User: The site features a phenylalanine on a target loop, beside helices bearing methionines and leucines. The target is a cytoplasmic protein from Desulfovibrionales, possibly one domain of it.

Target: MSKTALFAFNGEPMCFMHVLLNAWDLHERGETVRVVVEGKATALLPELVNETHFMHALYAKVVDAGLLAGACRACSGKMGVLGAVRANNIPLLDEMQGHPAVGMYQDAGYRVLMM

Starting minibinder: SLREDLEFFKMLAKKTREELRKMSREELIDLIDELYKINGFPGVGRPIVKDFEKEKLVNELKIQGKANSKKYKKLIAAQ

Folding the sequences together gives this model.
């Protein structure tokens, strides 16, 4: 069984849309998938949780299927979105000095893609 | 053009939920695919919503029609 972790760093909506598209595609292929949101991509989360955002439908499918691992705690703080992340029950990831760790996913057998 | 894009979203915003419910499921999916295309993602909308029940498609079109009307009015005003 293949496992893939997608680390979304870039704050550009087009880049994030492709993270979501690939997460869903890999999931439909039967892979175990985790999406990790960090860097400037955390700033997109308050908009994405809002049903008015055109990407929300895909975002919701990804979340409902359990594919969203969480958001970087330190980056969410830096981007000023901690409150929104907490309010929407998005897990905060801090295993590497406040940040999610690529190494944790590699140790667990994940293929890691940085996007 | 941005003006043509705005007219599409204004059309969606004007349609009542009852009017949308009278459309076929395939017509509703085509409208959603168009809204994704206008936002820069041709061909992406249909796979995302192909498993949505009709009422969910109707709801999405109403939400997106209103939200994107506001967005595209701002884009035109910023020209």
């Amino acid at each position: 069984m293949s496992k893939t972790a997608l680390f979304a760093f870039n704050g550009e909506p087009m880049c994030f849309m492709h993270v979501l598209l690939n997460a869903w595609d890999l999931h439909e292929r039967g892979e175990t998938v985790r999406v990790v949101v960090e860097g400037k991509a955390t700033a997109l989360l308050p908009e994405l949780v809002n049903e008015t955002h055109f990407m929300h439908a895909l975002y919701a499918k990804v979340v409902d299927a359990g594919l969203l691992a969480g958001a970087c705690r330190a980056c969410s703080g830096k981007m000023g979105v901690l409150g929104a992340v907490r309010a929407n029950n998005i897990p905060l990831l801090d295993e590497m000095q406040g940040h999610p760790a690529v190494g944790m996913y590699q140790d667990a057998g994940y293929r890691v893609l940085m996007m | 053009s941005l003006r043509e894009d705005l007219e599409f979203f204004k059309m969606l915003a004007k349609k009542t939920r009852e009017e949308l419910r009278k459309m076929s499921r395939e017509e509703l999916i085509d409208l959603i695919d168009e809204l994704y295309k206008i936002n820069g993602f041709p061909g992406v909308g249909r796979p995302i919503v192909k498993d949505f029940e009709k009422e969910k498609l109707v709801n999405e079109l109403k939400i997106q029609g209103k939200a994107n009307s506001k967005k595209y009015k701002k884009l035109i005003a910023a020209q």

What evidence is there?

Expert: Structures and binding effects are all computed, with nothing measured. Each variant mutates the binder and is compared with the reference, the best design so far.

User: Asn59→Arg and Glu60→Phe change a residue with no steady contact and one grazing target Ala57. Is that neutral for binding?

Expert: No, it is predicted to be beneficial, and becomes the reference. Arg59 forms a salt bridge with target Glu51 and Phe60 packs on Ala57. Either could account for the gain.

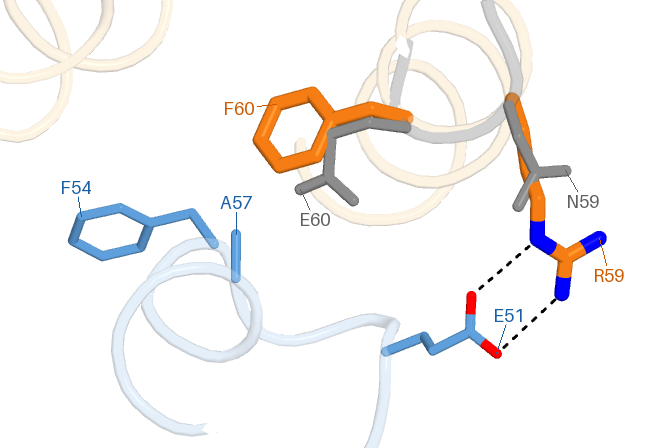
Asn59→Arg and Glu60→Phe near Glu51, Phe54 and Ala57, with old side chains gray, new ones orange and target residues blue. Dashes in these pictures mark polar contacts in a single prediction; only those that persist from model to model count as bonds in the text.

User: Are Tyr36→Arg and Gln64→Arg favourable? Tyr36 packs on target Met17 and Phe54 and hydrogen-bonds to Phe54's backbone. Gln64 packs on Phe54 and bonds to the backbone of Glu51, Thr52 and Phe54.

Expert: No, strongly unfavourable in the prediction. No reliable pose emerges; long, charged side chains may suit this greasy patch poorly.

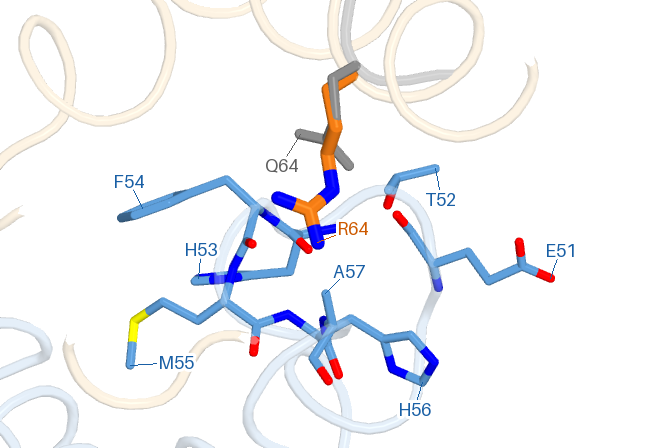
Gln64→Arg overlaid on the reference pose, by target Glu51 through Ala57.

User: What is your verdict on Tyr36→Met and Gln64→Ile, at those same positions?

Expert: A large predicted hindrance. Met36 only brushes target Met17 and Phe54, and Ile64 packs on Thr52. Binder Lys50 gains a salt bridge to target Glu28, but neither new side chain keeps the backbone hydrogen bonds, a likely cost.

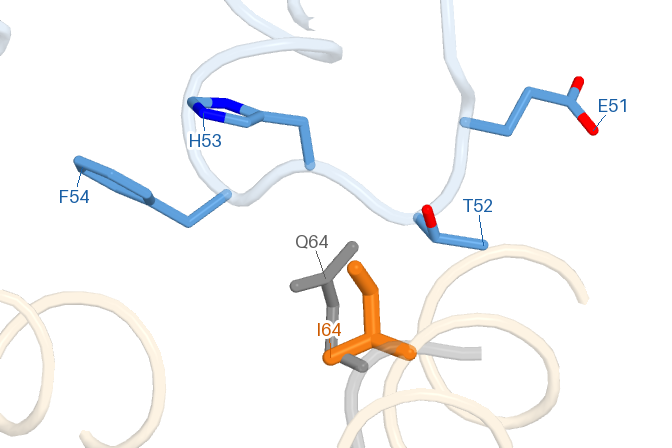
Gln64→Ile beside target Glu51 through Phe54.

User: Phe41 packs on target Met14, Met17 and Phe54, and Phe60 on Ala57. Is the variant with Phe41→Trp and Phe60→Leu worse than the reference?

Expert: Yes, predicted to be far worse, with no dependable placement. Tryptophan may be too bulky, or leucine may cover Ala57 poorly.

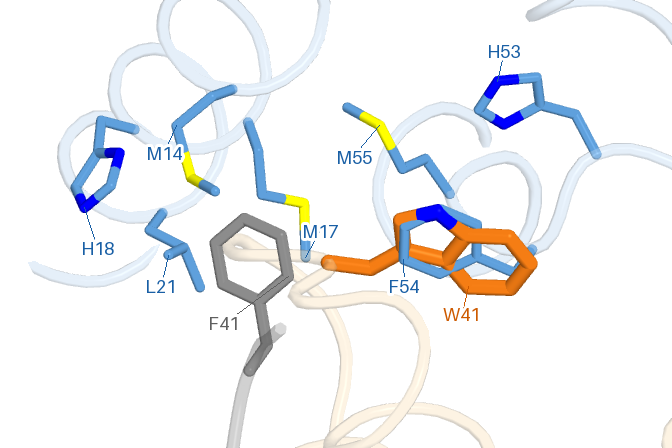
Phe41→Trp overlaid on the reference pose, near target Met14, Met17 and Phe54.

User: Are Tyr36→Asn and Asp51→Glu neutral? They alter the ring against target Phe54 and a salt bridge to Lys61.

Expert: No, the model finds them very detrimental and cannot settle on a pose. Glutamate keeps the charge, so I suspect the lost ring more.

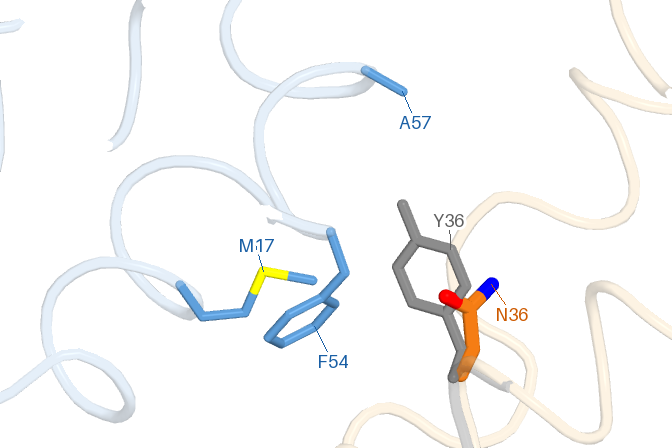
Tyr36→Asn overlaid on the reference pose, near target Met17, Phe54 and Ala57.

User: Lys50 has no steady partner, and Phe52 packs on target Ala57. Are Lys50→Glu and Phe52→Val favourable?

Expert: No, they are predicted to be highly unfavourable, and the pose is uncertain. Valine may fall short of Ala57, and target Glu28 may repel the new acid.

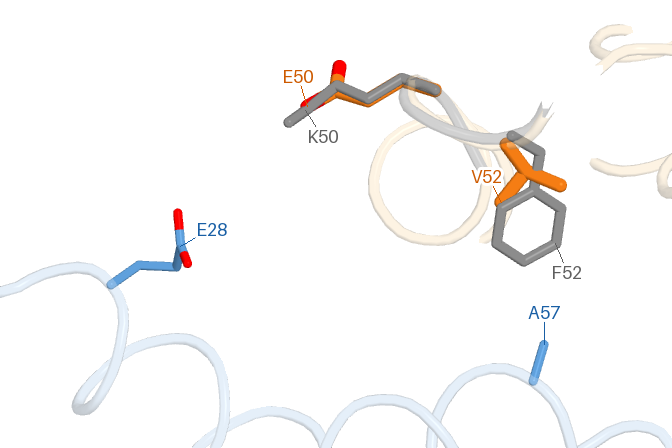
Lys50→Glu and Phe52→Val with target Glu28 and Ala57.

User: Do Phe52→Tyr and Gln64→Asn help or hinder? The old residues touch target Ala57 and the Phe54 loop, respectively.

Expert: They hinder predicted binding greatly. Tyr52 hardly meets Ala57. Asn64 bonds to the backbone of Glu51 and Phe54 but loses the Thr52 bond and the Phe54 packing, perhaps because it is shorter.

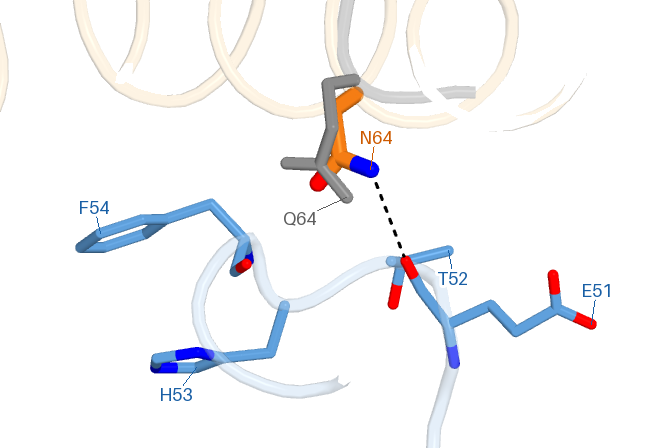
Gln64→Asn beside target Glu51 through Phe54.

User: Tyr36 and Asn39 both rest on target Phe54. Do Tyr36→Trp and Asn39→Leu bind worse than the reference?

Expert: Yes, much worse by prediction. Leu39 still packs on Phe54, but Trp36 keeps only Met17. Binder Gln64 trades its Phe54 backbone bond for one to His53, and Ile48 leaves target Ala57. The larger ring may be disturbing the fit.

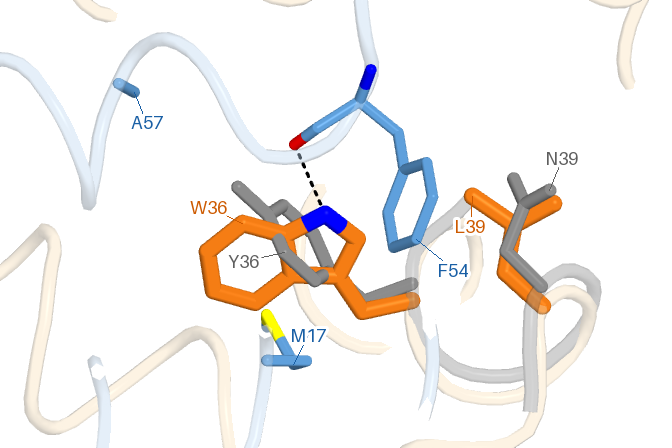
Tyr36→Trp and Asn39→Leu near target Met17, Phe54 and Ala57.

User: Are Phe41→Tyr and Ile48→Glu neutral? Phe41 covers the target's methionines and Phe54; Ile48 packs on Ala57 and Leu58, with a backbone hydrogen bond to Lys61.

Expert: No, severely detrimental in the model, which finds no trustworthy pose. Placing a charge against nonpolar Ala57 and Leu58 is a plausible cause.

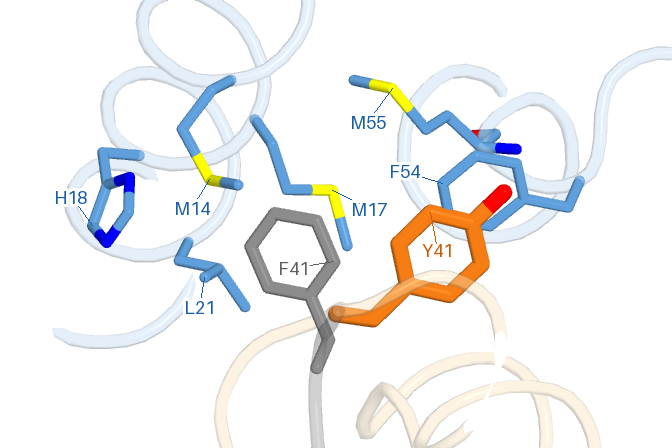
Phe41→Tyr overlaid on the reference pose, near target Met14, Met17 and Phe54.

User: Pro47 grazes target Lys61, and Asn68 has no steady contact. Are Pro47→Phe and Asn68→Gln favourable?

Expert: Yes, they are predicted to be favourable, and both carry forward. Phe47 packs on target Leu21, Trp24 and Asp25, while Gln68 skims Thr52 and Phe54. Binder Lys50 now pairs with target Glu28, though Gln64 loses its Phe54 backbone bond. The newly covered hydrophobic surface probably matters most.

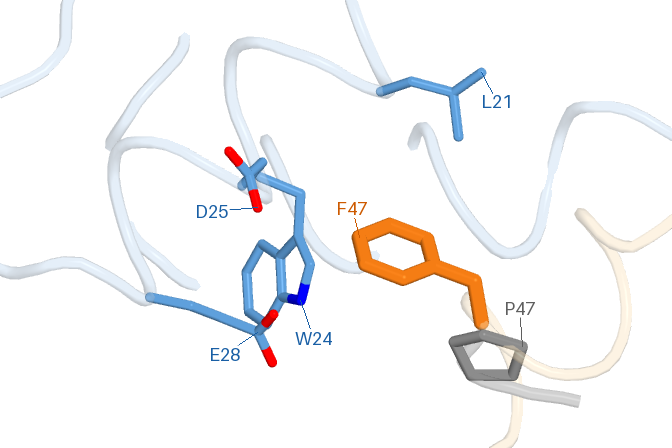
Pro47→Phe near target Leu21, Trp24, Asp25 and Glu28.

User: And your verdict on Asn39→Leu with Val44→Ala? Asn39 packs on target Phe54, and Val44 on Leu21.

Expert: A predicted help, giving a new reference. Leu39 keeps the Phe54 contact, while Ala44 lightly touches Met17 and Leu21. Leucine may suit the ring better, or alanine may leave its neighbours room. This also points to Trp36 as the earlier problem.

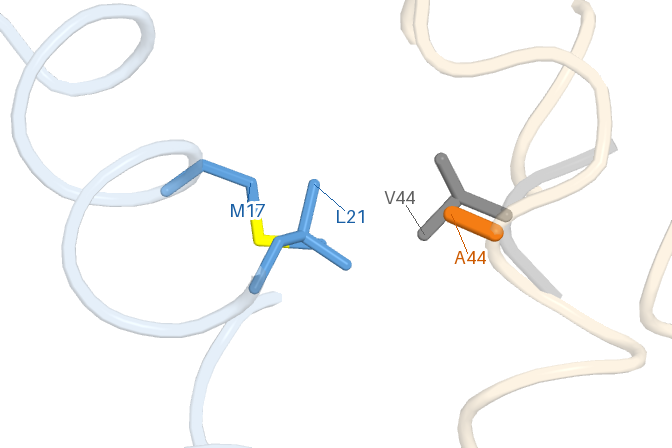
Val44→Ala near target Met17 and Leu21.

User: Neither Leu35 nor Lys37 steadily touches the target. Is the variant with Leu35→Met and Lys37→Tyr worse?

Expert: No, predicted binding is comparable, so the reference stays. Neither replacement finds a lasting partner.

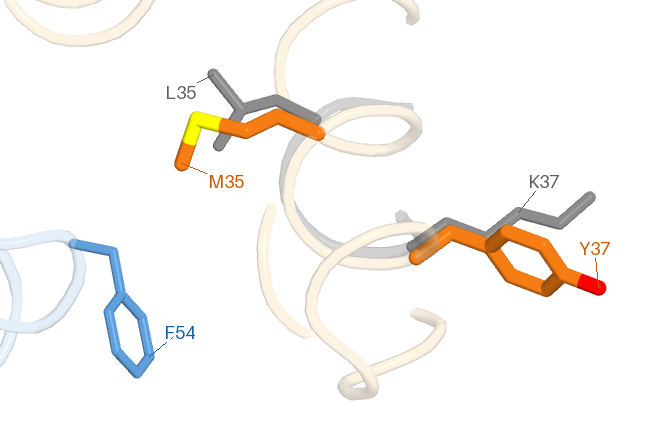
Leu35→Met and Lys37→Tyr with target Phe54.

User: Ala44 brushes target Met17 and Leu21, and Arg59 pairs with Glu51. Are Ala44→Ile and Arg59→Ala neutral?

Expert: No, the computed effect is very detrimental. Ile44 packs on Leu21, but Ala59 makes no steady contact. The lost salt bridge, crowding at position 44, or both could be responsible.

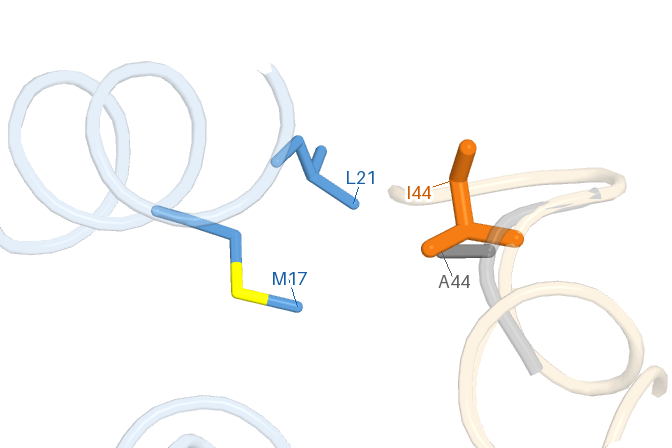
Ala44→Ile near target Met17 and Leu21.

User: Are Lys37→Tyr and Tyr72→Phe favourable, at positions without steady target contacts?

Expert: They are predicted to be neutral and are not kept. Both rings stay off the interface.

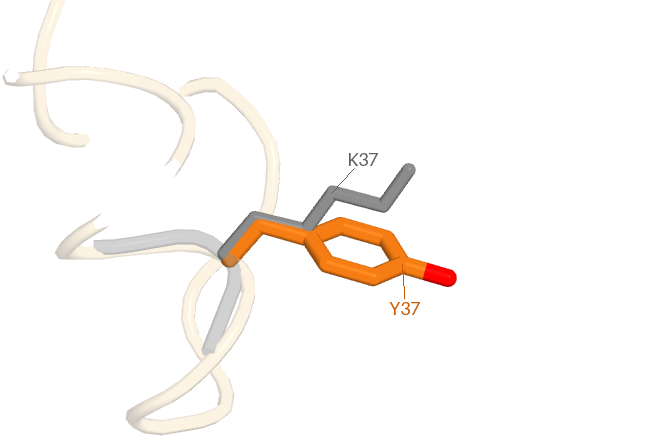
Lys37→Tyr, with no target residue close enough to draw.

User: Glu4 and Lys15 also lack target partners. Do Glu4→Asn and Lys15→Met help or hinder?

Expert: Neither, really, according to the model. They gain no contacts, and the charges removed seem dispensable.

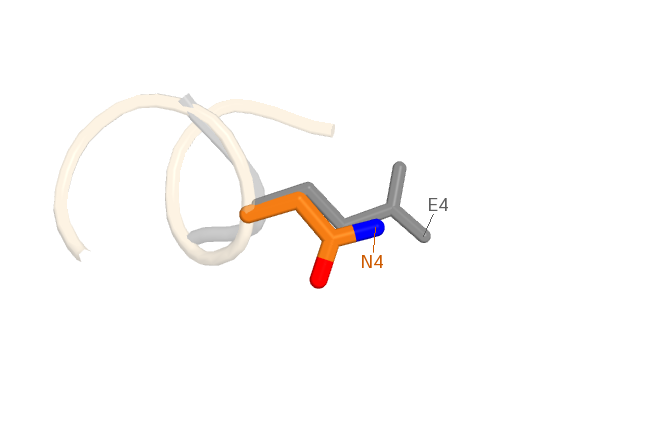
Glu4→Asn, with no target residue nearby.

User: Phe47 lies on target Leu21, Trp24 and Asp25, and Ile48 on Ala57 and Leu58. Are Phe47→Tyr and Ile48→Trp worse than the reference?

Expert: Yes, far worse in predicted binding. Tyr47 hydrogen-bonds to Asp25 but leaves Leu21 and Trp24. Trp48 keeps the old contacts and adds Met17. Binder Ala44 and Phe52 gain packing on target Leu21 and Lys61, respectively, while the bridge from Lys50 to Glu28 breaks. The additions apparently cannot repay the losses.

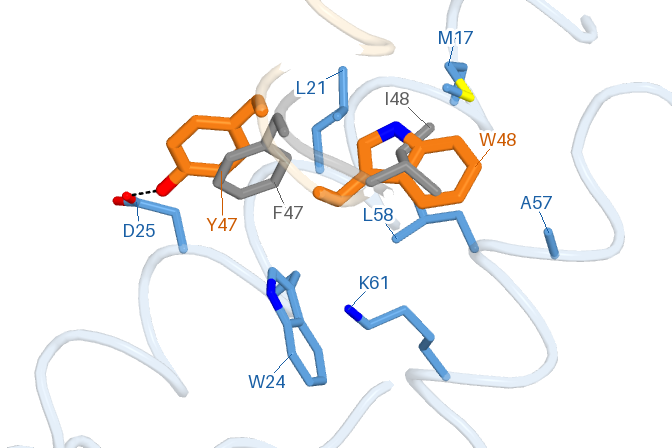
Phe47→Tyr and Ile48→Trp near target Leu21, Trp24, Asp25, Ala57 and Leu58.

User: Leu39 packs on target Phe54, and Phe41 on Met14, Met17, His18 and Phe54. Are Leu39→Lys and Phe41→Tyr neutral?

Expert: Yes, neutral by prediction, so the reference stands. Both keep those contacts, lysine presumably through its hydrocarbon stem. Since Tyr41 is tolerated here, Glu48 looks the likelier cause of the earlier loss.

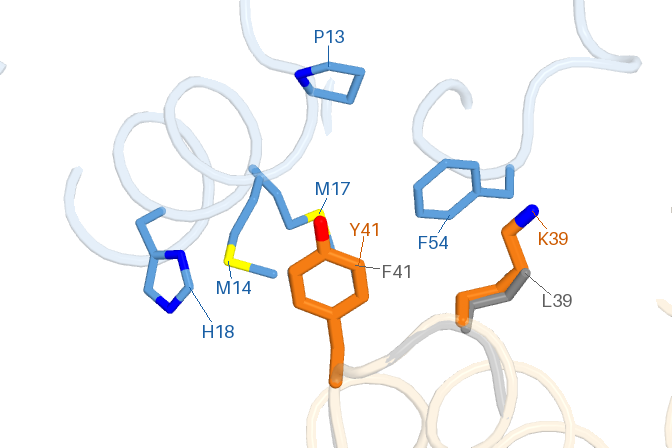
Leu39→Lys and Phe41→Tyr near target Met14, Met17, His18 and Phe54.

User: Leu12 and Met23 make no steady target contact. Are Leu12→Val and Met23→Leu favourable?

Expert: Neither favourable nor harmful in the model. These conservative swaps remain clear of the target and are not adopted.

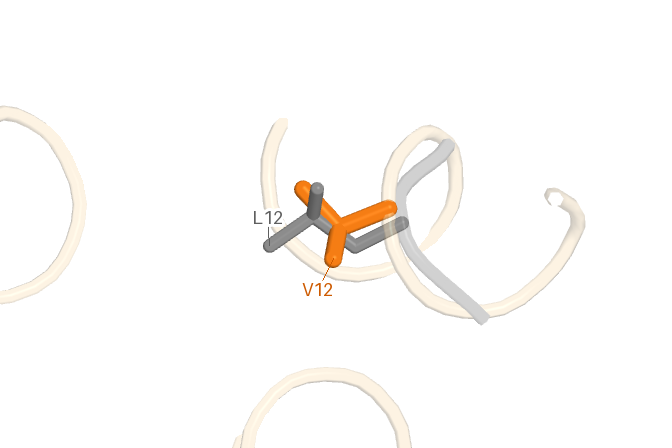
Leu12→Val, with no target residue in range.

User: What is your verdict on Lys22→Asn and Ile32→Val, also without target partners?

Expert: Neither a help nor a hindrance is expected, as neither reaches the target. The reference is unchanged.

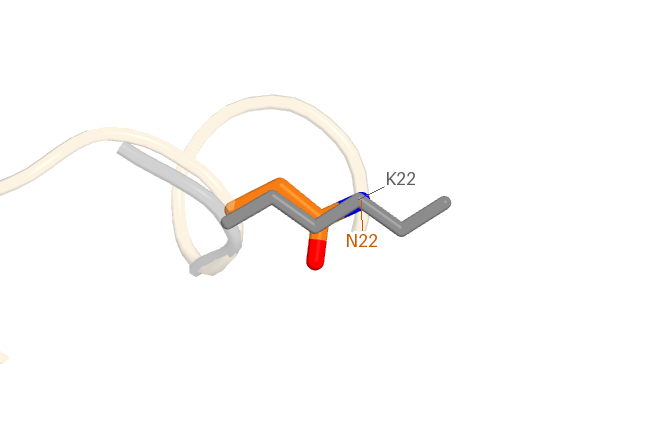
Lys22→Asn, with no target residue close by.

User: Which design comes out best overall, and what does this target want?

Expert: The one carrying Asn39→Leu, Val44→Ala, Pro47→Phe, Asn59→Arg, Glu60→Phe and Asn68→Gln. It is predicted to bind far better than the start, with a confidently modelled interface.

Final binder: SLREDLEFFKMLAKKTREELRKMSREELIDLIDELYKILGFPGAGRFIVKDFEKEKLVRFLKIQGKAQSKKYKKLIAAQ

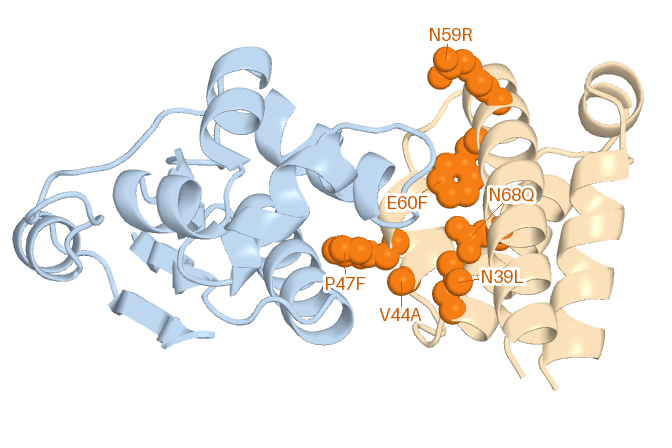
The final complex, with the target pale blue, the binder pale orange and mutated side chains as orange spheres.

Expert: Mutations came in pairs, so individual roles are inferred. The predictions favor surrounding target Phe54 with binder Tyr36, whose ring packs while its hydroxyl can bond to backbone, and Gln64, whose amide reaches the loop backbone. Position 39 needs a side chain that packs there, such as leucine or lysine, and position 41 takes phenylalanine or tyrosine over the target's methionines.

They also favor nonpolar cover on the target's helices: Phe47 on Leu21 and Trp24, Ile48 on Ala57 and Leu58, and Phe60 on Ala57, with a small residue at 44 and phenylalanine retained at 52. Binder Lys50, Asp51 and Arg59 complement target Glu28, Lys61 and Glu51, respectively.

Avoid replacing Tyr36 or Gln64, putting a charge at 48, introducing tryptophan at 36, 41 or 48, or trading hydrophobic packing for a hydrogen bond at 47. The mutations tried away from the interface offer no predicted gain.